Designing a nanobody against a Chloroflexota response regulator

The target is a response regulator from a Chloroflexota bacterium, possibly just one domain of it: MNRTIPLIVVASLSSSFADEVAARLRREGNVVYVTHSAEGCLRVATSVMPDVVLIDQGLPPRLERLLREHPSSAAARIMPLTKDSVPHITASVLHAA

The starting nanobody, numbered sequentially along its chain, is: QVQLVESGGGLVQAGDSLRVSCAGSGFIFSKYLLGWFRQAPGKEREFVASILTGGSTYYADSVRGRFTISRDNAESMMYLQMNSLKPEDTAVYYCAAKGLRRRGSSGGISESYWGQGTQVTVSS

Co-folded model of the target and the binder:
């Protein structure tokens, strides 16, 4: 049987913060990739074809533009990732679809 | 409705080759980004390969040079040719499809559709 399972890329300079977010999202059944730089995020997102990219505010603003220019990531919903957004992150991602 | 069905998995020896296939139905195959992912017991699902609507391909480092992804839009088929197989390639292989949205809409909406998977087992 066919299923829709969101594919999410998390981009944050902080490994501990990114791991916390990823663990929360994975418990809800999402496929999650963690990256720690703008270059890493772009490389992974262009390969894995994400539905959502969560970007920590510490990453360069140009990252969002570059993601939208590449066909693999252009359709992904790009969302900011802050400590304040974490309690609602699962609900926000689910309603993206 | 979107359906993806994998086939061609099996038990092989290390060093062998195997081709797995993905048949798509219920959507215009040529308009979708396609990929292969795999999941071994107790591990997270991992990216293997993707192929864009324009034919560009991407591979995980662990399979680059050994695996080849391809698509046949006329037959609504995607393939993964796996050469020089290793025991660590043992996994359930899933095909995935993602629709593209036009640039300039309200940001677009994307969904990943997954098949049920085909088991590939590589014995040493």
């Amino acid at each position: 049987m066919n299923r829709t399972i969101p594919l999410i890329v998390v981009a944050s300079l902080s490994s501990s913060f990114a791991d916390e977010v990823a663990a929360r999202l994975r418990r809800e059944g999402n496929v999650v990739y963690v990256t720690h730089s703008a270059e890493g995020c772009l490389r992974v997102a262009t390969s894995v074809m994400p539905d959502v990219v969560l970007i920590d505010q510490g990453l360069p603003p140009r990252l969002e533009r570059l993601l939208r220019e590449h066909p693999s990531s252009a359709a992904a919903r790009i969302m900011p990732l802050t400590k304040d957004s974490v309690p609602h992150i699962t609900a926000s991602v689910l309603h993206a679809a | 409705q979107v359906q993806l069905v994998e086939s061609g998995g099996g038990l092989v020896q290390a060093g062998d080759s195997l081709r797995v296939s993905c048949a798509g139905s219920g959507f215009i195959f040529s308009k979708y980004l396609l990929g292969w992912f795999r999941q071994a017991p107790g591990k997270e699902r991992e990216f293997v390969a993707s192929i864009l609507t324009g034919g560009s391909t991407y591979y995980a480092d662990s399979v680059r040079g050994r695996f080849t992804i391809s698509r046949d839009n006329a037959e609504s088929m995607m393939y993964l040719q796996m050469n020089s197989l290793k025991p660590e390639d043992t996994a359930v292989y899933y095909c995935a499809a993602k629709g593209l949205r036009r640039r300039g809409s309200s940001g677009g909406i994307s969904e990943s559709y997954w098949g049920q998977g085909t088991q590939v087992t590589v014995s040493s």

All structures and binding effects described here are computed, and none has been measured.

Q: The binder's Tyr58, in CDR2, packs against the target's Ser47 and His70 and hydrogen-bonds to His70. What does Y58H do?

A: Predicted affinity decreases. The new histidine only grazes the target's Thr46 and His70, and the binder's Phe37 and Ser112 also lose contacts. The shorter side chain probably cannot match tyrosine's reach, so the starting design stays.

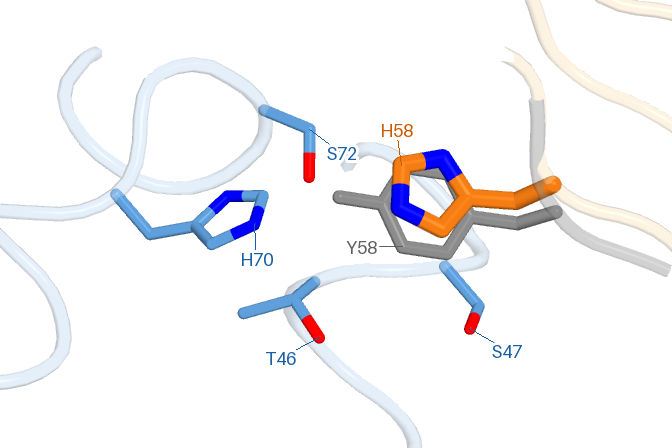
Y58H beside target Thr46, Ser47, His70 and Ser72, with the old side chain gray, the new one orange and target residues blue. These views use one predicted model apiece and draw its polar contacts as dashes; some don't hold up in repeat predictions, and the text doesn't count them.

Q: In the binder's CDR3, Ser110 hydrogen-bonds to the target's Asp51 and rests against its Ala75. How does S110R fare?

A: The modelled interaction gets stronger, and this becomes the best design so far. Arg110 hydrogen-bonds to the backbone of target Pro50 and Ser72 while packing against Asp51 and Ala75. Its long side chain, tipped with several hydrogen-bond donors, bridges two target loops, which seems to outweigh the backbone hydrogen bonds lost at binder Ser112 and Trp114.

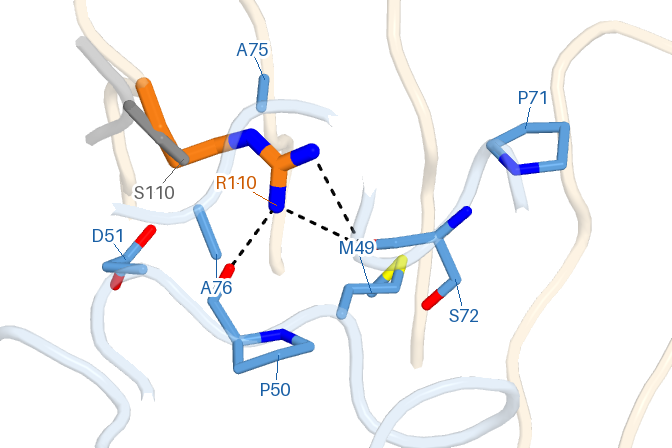
S110R with target Pro50, Asp51, Ser72 and Ala75.

Q: With Arg110 in place, the binder's neighbouring Glu111 has no steady contact with the target. What follows from E111L?

A: Predicted affinity is lower. Leu111 packs against target Thr4, Pro6 and Asp51, but the binder shifts, and its Arg110 loses the bond to Pro50 and the packing on Asp51. The new contacts, here and elsewhere, apparently do not repay that disturbance. Glu111 is kept.

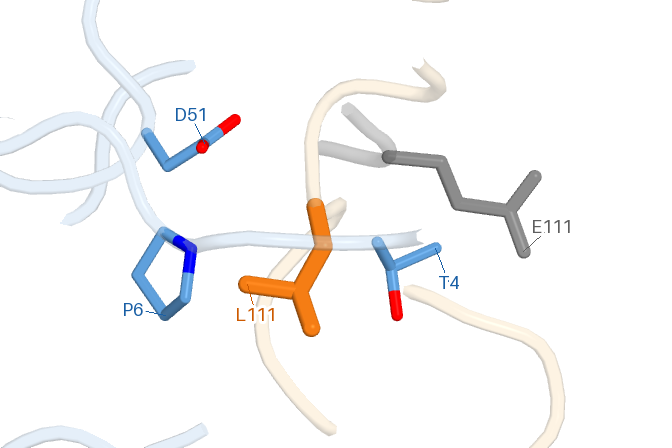
E111L with target Thr4, Pro6 and Asp51.

Q: The binder's Arg110 links the backbone of target Pro50 and Ser72. What happens with the small, polar threonine of R110T?

A: Predicted affinity decreases sharply, so arginine stays. The binder moves, and Thr110 makes a hydrogen bond to the backbone of target Ala75 instead. Threonine is probably too short to span the two loops.

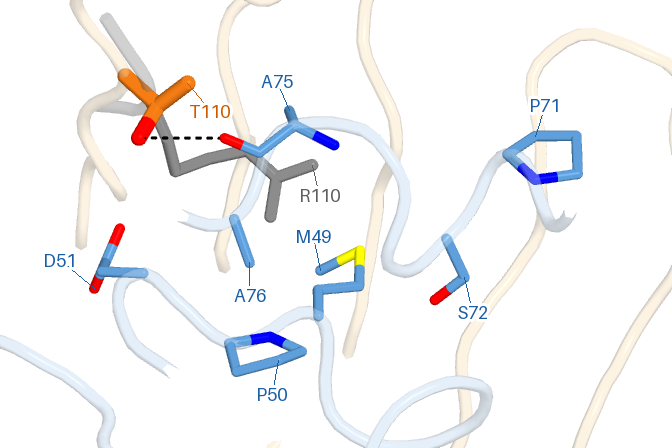
R110T with target Pro50, Asp51, Ser72 and Ala75.

Q: Ser50, in the binder's CDR2, hydrogen-bonds to the backbone of the target's helical Ser47 and lies against its Met49. What is the effect of S50D?

A: The modelled interaction gets much weaker, and the change is dropped. The variant has no reliable placement, so its contacts are unknown. Plausibly, a charged aspartate cannot replace serine's hydroxyl as a hydrogen-bond donor and sits poorly beside methionine.

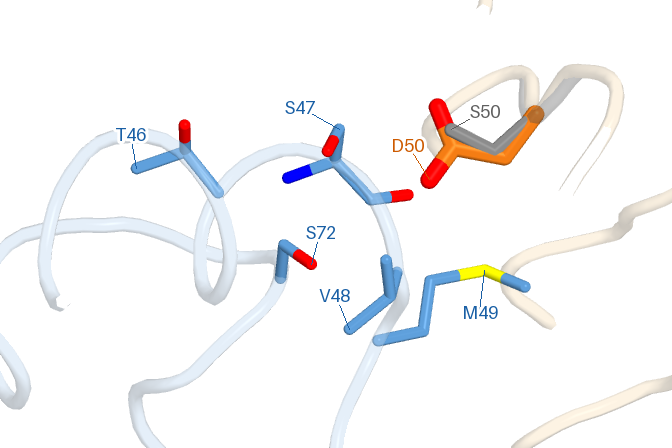
S50D overlaid on the earlier design's pose, near target Ser47, Val48 and Met49.

Q: The binder's Leu52, also in CDR2, packs against Ser72 in a target loop. Where does L52Y lead?

A: Predicted affinity is far lower, and leucine remains. The prediction settles on no dependable arrangement of the two proteins. A long, rigid aromatic side chain may crowd this loop, though there are no contacts to confirm it.

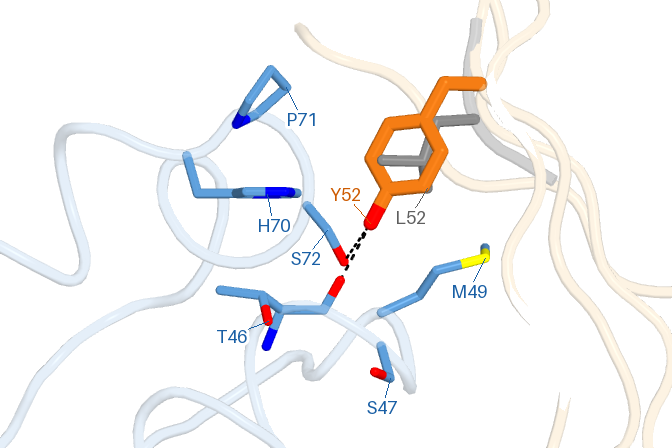
L52Y near target Met49, His70, Pro71 and Ser72.

Q: Gly35, in the binder's CDR1, has no side chain and only brushes the target's Met49. What does G35K do?

A: It brings a large decrease in predicted affinity and is discarded. The complex can no longer be modelled with confidence. Lysine adds both bulk and charge beside the target's methionine, and this step cannot separate the two.

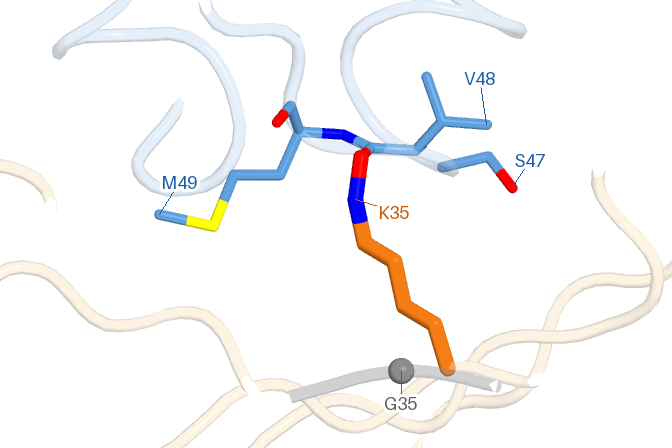
G35K near target Ser47, Val48 and Met49.

Q: Besides its backbone bonds, the binder's Arg110 packs against target Asp51 and Ala75. How does the aromatic ring of R110Y compare?

A: The modelled interaction gets far weaker, and Arg110 is retained. Tyr110 still packs against both residues but makes neither hydrogen bond to target Pro50 or Ser72. Packing alone appears insufficient here.

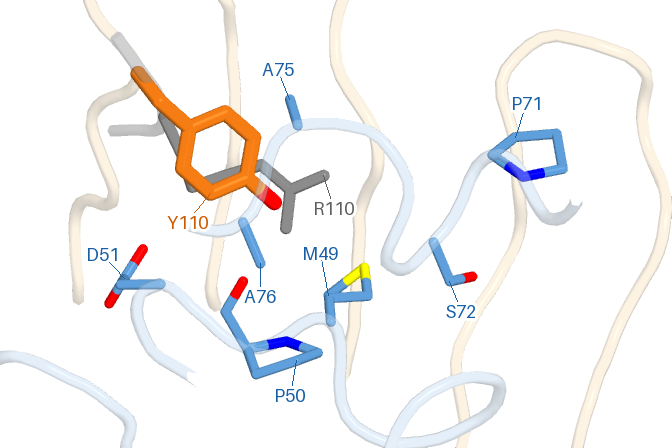
R110Y with target Pro50, Asp51, Ser72 and Ala75.

Q: Back at the binder's Gly35, which just reaches target Met49, what comes of the uncharged, hydrophobic G35L?

A: Predicted affinity decreases steeply, again without a trustworthy pose. Since lysine and leucine both fare badly, size is a likelier cause than charge. Glycine stays, and may be leaving room for the target surface around Met49.

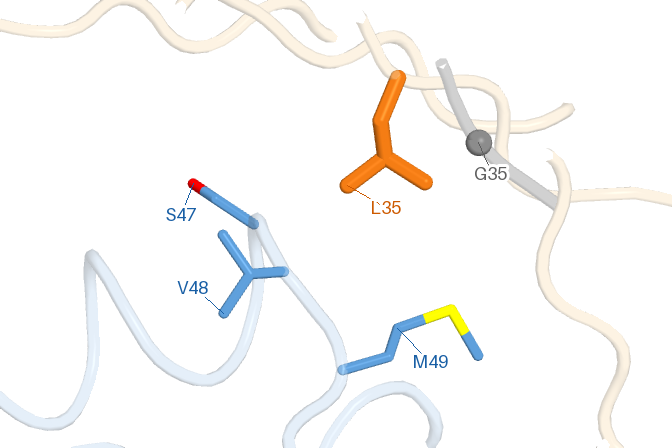
G35L near target Ser47, Val48 and Met49.

Q: R110P replaces the binder arginine that bonds to target Pro50 and Ser72 with a residue that constrains the backbone. What is the result?

A: Predicted affinity is much lower, and the change is set aside. Pro110 only packs against target Ala75. Binder Ile109 gains contact with target Leu94, and binder Trp114 with target Arg3 and Leu7, but these evidently do not compensate. Proline has no donor with which to replace arginine's hydrogen bonds.

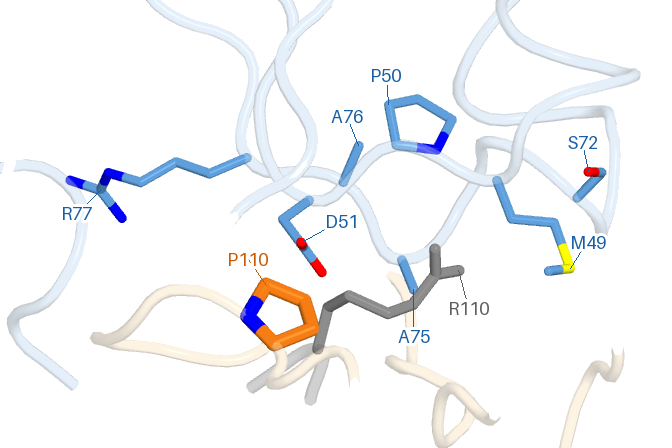
R110P with target Pro50, Asp51, Ser72 and Ala75.

Q: The binder's Tyr58 offers a ring to target Ser47 and His70, plus a hydrogen bond to His70. What about Y58Q, which is polar but has no ring?

A: The modelled interaction gets much weaker, so tyrosine is kept. The variant's position on the target is uncertain. Together with the histidine result, this suggests that polarity is not enough without tyrosine's length and broad packing surface.

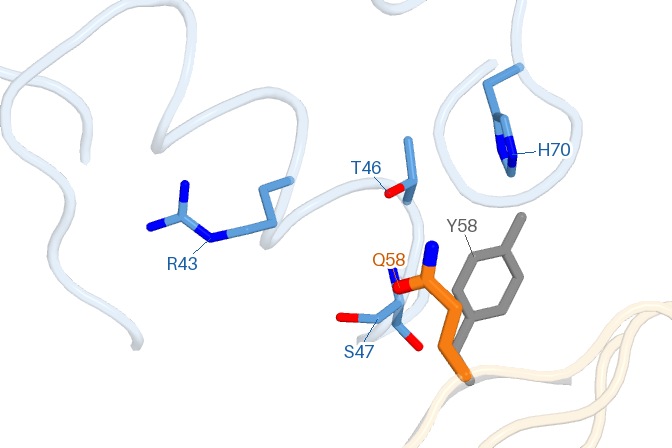
Y58Q overlaid on the earlier design's pose, near target Thr46, Ser47 and His70.

Q: R110K keeps a long, positive side chain where the binder's arginine touches target Pro50, Asp51, Ser72 and Ala75. How does it do?

A: Predicted affinity decreases greatly. The binder repositions, with Lys110 bonding to the backbone of target Asp51 and packing against Asp51 and Ala97. Of all the residues tried here, only arginine bonds to both Pro50 and Ser72, so its branched guanidinium tip probably matters more than charge alone. Arg110 stays.

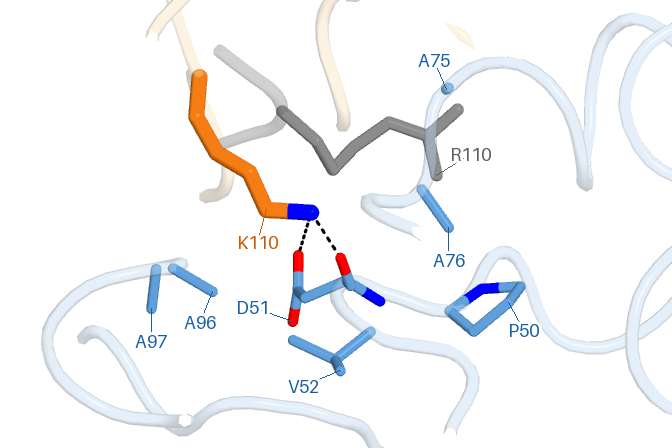
R110K with target Pro50, Asp51, Ala75 and Ala97.

Q: Leu33, in the binder's CDR1, packs against the target's Met49 and Ser72. What does L33Y bring?

A: Predicted affinity is far lower, and leucine is retained. Tyr33 packs against target Met49 and Pro71 and hydrogen-bonds to the Pro71 backbone. Despite gains elsewhere, binder Arg110 loses its bond to target Pro50 and its packing on Asp51, and binder Arg45 leaves target Val31. The larger ring may unsettle the fit of its neighbours.

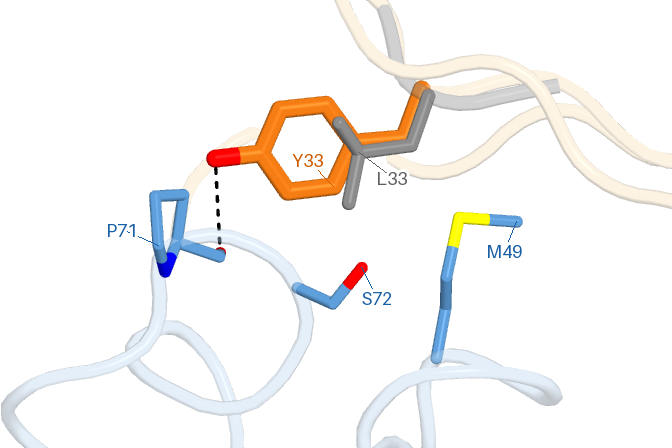
L33Y with target Met49, Pro71 and Ser72.

Q: The binder's Lys98, in CDR3, packs against target Met49, hydrogen-bonds to its backbone and forms a salt bridge with Asp51. What happens on making K98F?

A: The modelled interaction gets far weaker, with no credible pose, so lysine stays. Phenylalanine might pack against methionine, but it can supply neither the hydrogen bond nor the charge. Leaving the target's Asp51 without this partner is a likely cost.

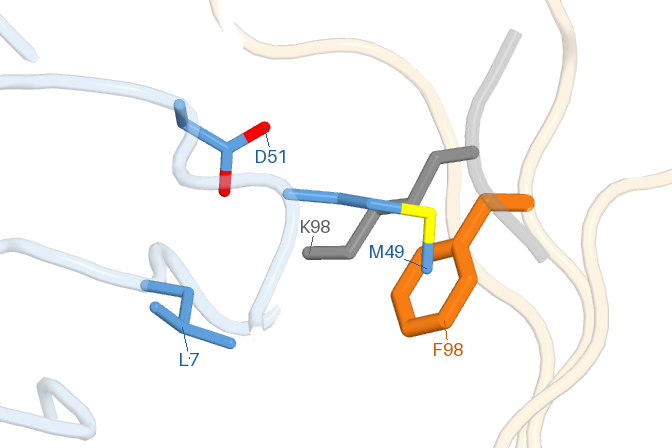
K98F near target Leu7, Met49 and Asp51.

Q: L33K puts a flexible, charged side chain where the binder's leucine meets target Met49 and Ser72. How does that turn out?

A: There is a large decrease in predicted affinity, and Leu33 remains. Lys33 packs against target Met49 and bonds to the Pro71 backbone, while binder Arg110 loses its bonds to both target Pro50 and Ser72. Tyrosine and lysine each give up the packing on Ser72 and disturb Arg110, which suggests that compact leucine better suits this shared space.

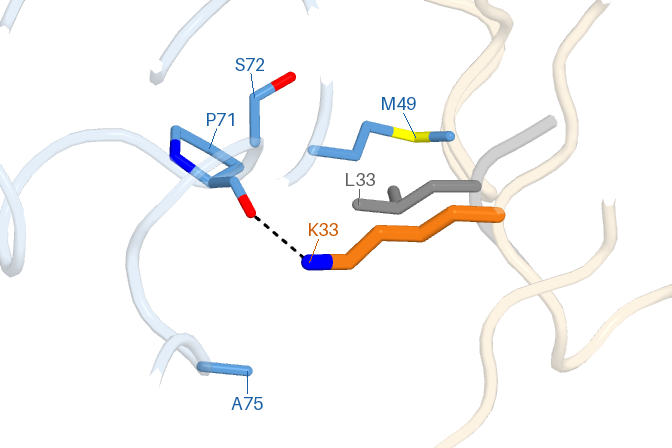
L33K with target Met49, Pro71, Ser72 and Ala75.

Q: Ser112, in the binder's CDR3, hydrogen-bonds to the target's Asp51. S112A removes just its hydroxyl. What is the effect?

A: Predicted affinity is much lower, and the binder's placement becomes unreliable. That small hydroxyl may help anchor CDR3 on the target's aspartate, so serine is kept.

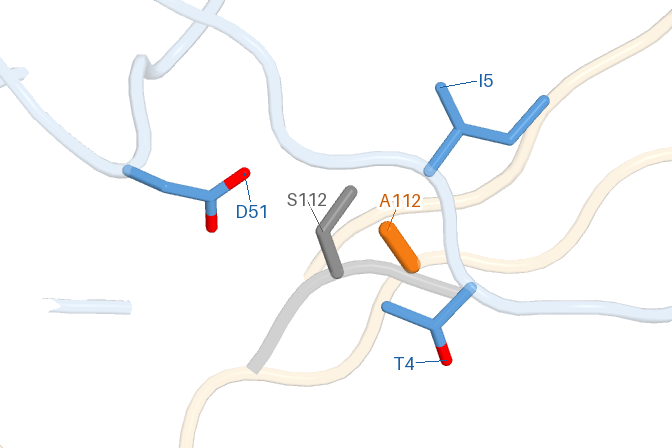
S112A near target Thr4, Ile5 and Asp51.

Q: The binder's Tyr58 still contacts target Ser47 and His70. What does Y58H do now that the binder carries Arg110?

A: The modelled interaction gets much weaker. His58 packs against target Ser47 but loses His70, and binder Leu33 no longer packs on target Ser72, although binder Glu44 gains a salt bridge with target Arg26. Tyrosine stays, its reach to His70 appearing important in both settings.

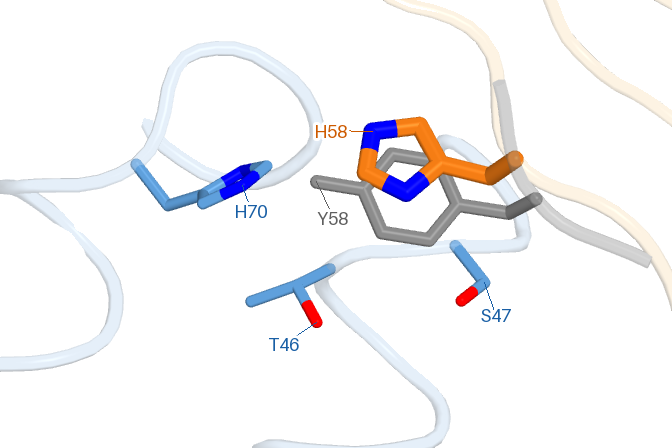
Y58H in the Arg110 design, with target Thr46, Ser47 and His70.

Q: Leu100, in the binder's CDR3, makes only glancing contact with the target's Ala75. What follows when L100G removes its side chain?

A: Predicted affinity increases, and the change is carried forward. Gly100 itself still hardly meets Ala75. Elsewhere, binder Gly107 gains a backbone hydrogen bond to target Arg77 and binder Glu44 a salt bridge with target Arg26, while binder Lys98 loses its bond to the Met49 backbone. Local contacts do not explain the gain; glycine may let CDR3 settle differently.

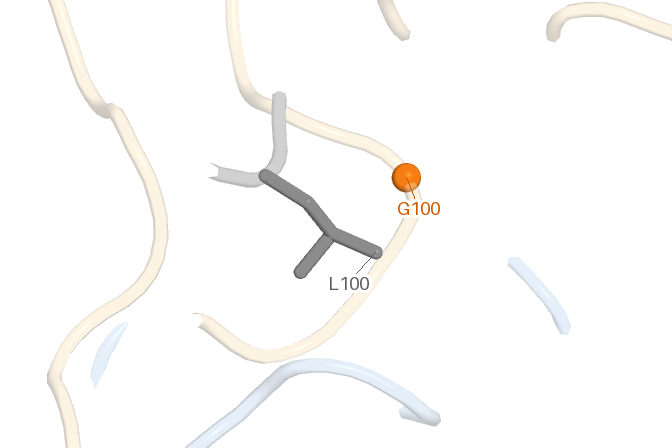
L100G, with the old binder overlaid on the new pose and no target residue near enough to draw.

The best design overall combines S110R and L100G. Its predicted affinity is far higher than that of the starting nanobody, and its interface is modelled with confidence. Its sequence is: QVQLVESGGGLVQAGDSLRVSCAGSGFIFSKYLLGWFRQAPGKEREFVASILTGGSTYYADSVRGRFTISRDNAESMMYLQMNSLKPEDTAVYYCAAKGGRRRGSSGGIRESYWGQGTQVTVSS

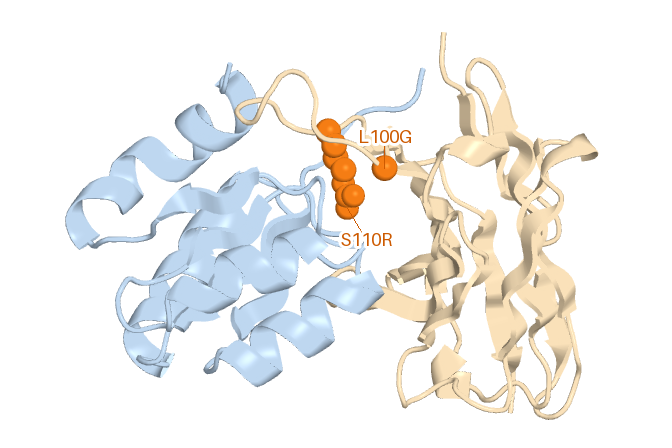
The whole final complex, with the target pale blue, the binder pale orange and the side chains that differ from the start as orange spheres.

Q: What does this target want from a binder?

A: The predictions favor precise polar contacts around the target's Met49 to Asp51 loop. Binder Lys98 supplies a positive partner for Asp51, Ser112 gives it a hydroxyl, and Arg110 ties the backbone of Pro50 to that of Ser72 in the adjacent loop. Glycine is favored over leucine at binder position 100, perhaps for its flexibility.

Around target Ser47, Met49, His70 and Ser72, the predictions favor a close fit: no side chain at binder position 35, a small hydroxyl at 50, leucines at 33 and 52, and tyrosine at 58. The binder's framework completes the modelled interface, with Phe37 and Phe47 on target Val48, Trp114 on Ile5, Arg45 on Val31 and Glu44 paired with Arg26, though none of these positions was varied.

The predictions argue against added bulk at binder positions 33, 35 and 52, a negative charge at 50, shorter polar residues at 58, and stripping the polar groups from 98 or 112. They also disfavor replacing Arg110, even with lysine, or gaining contacts at 33 or 111 at the expense of that arginine's hydrogen bonds.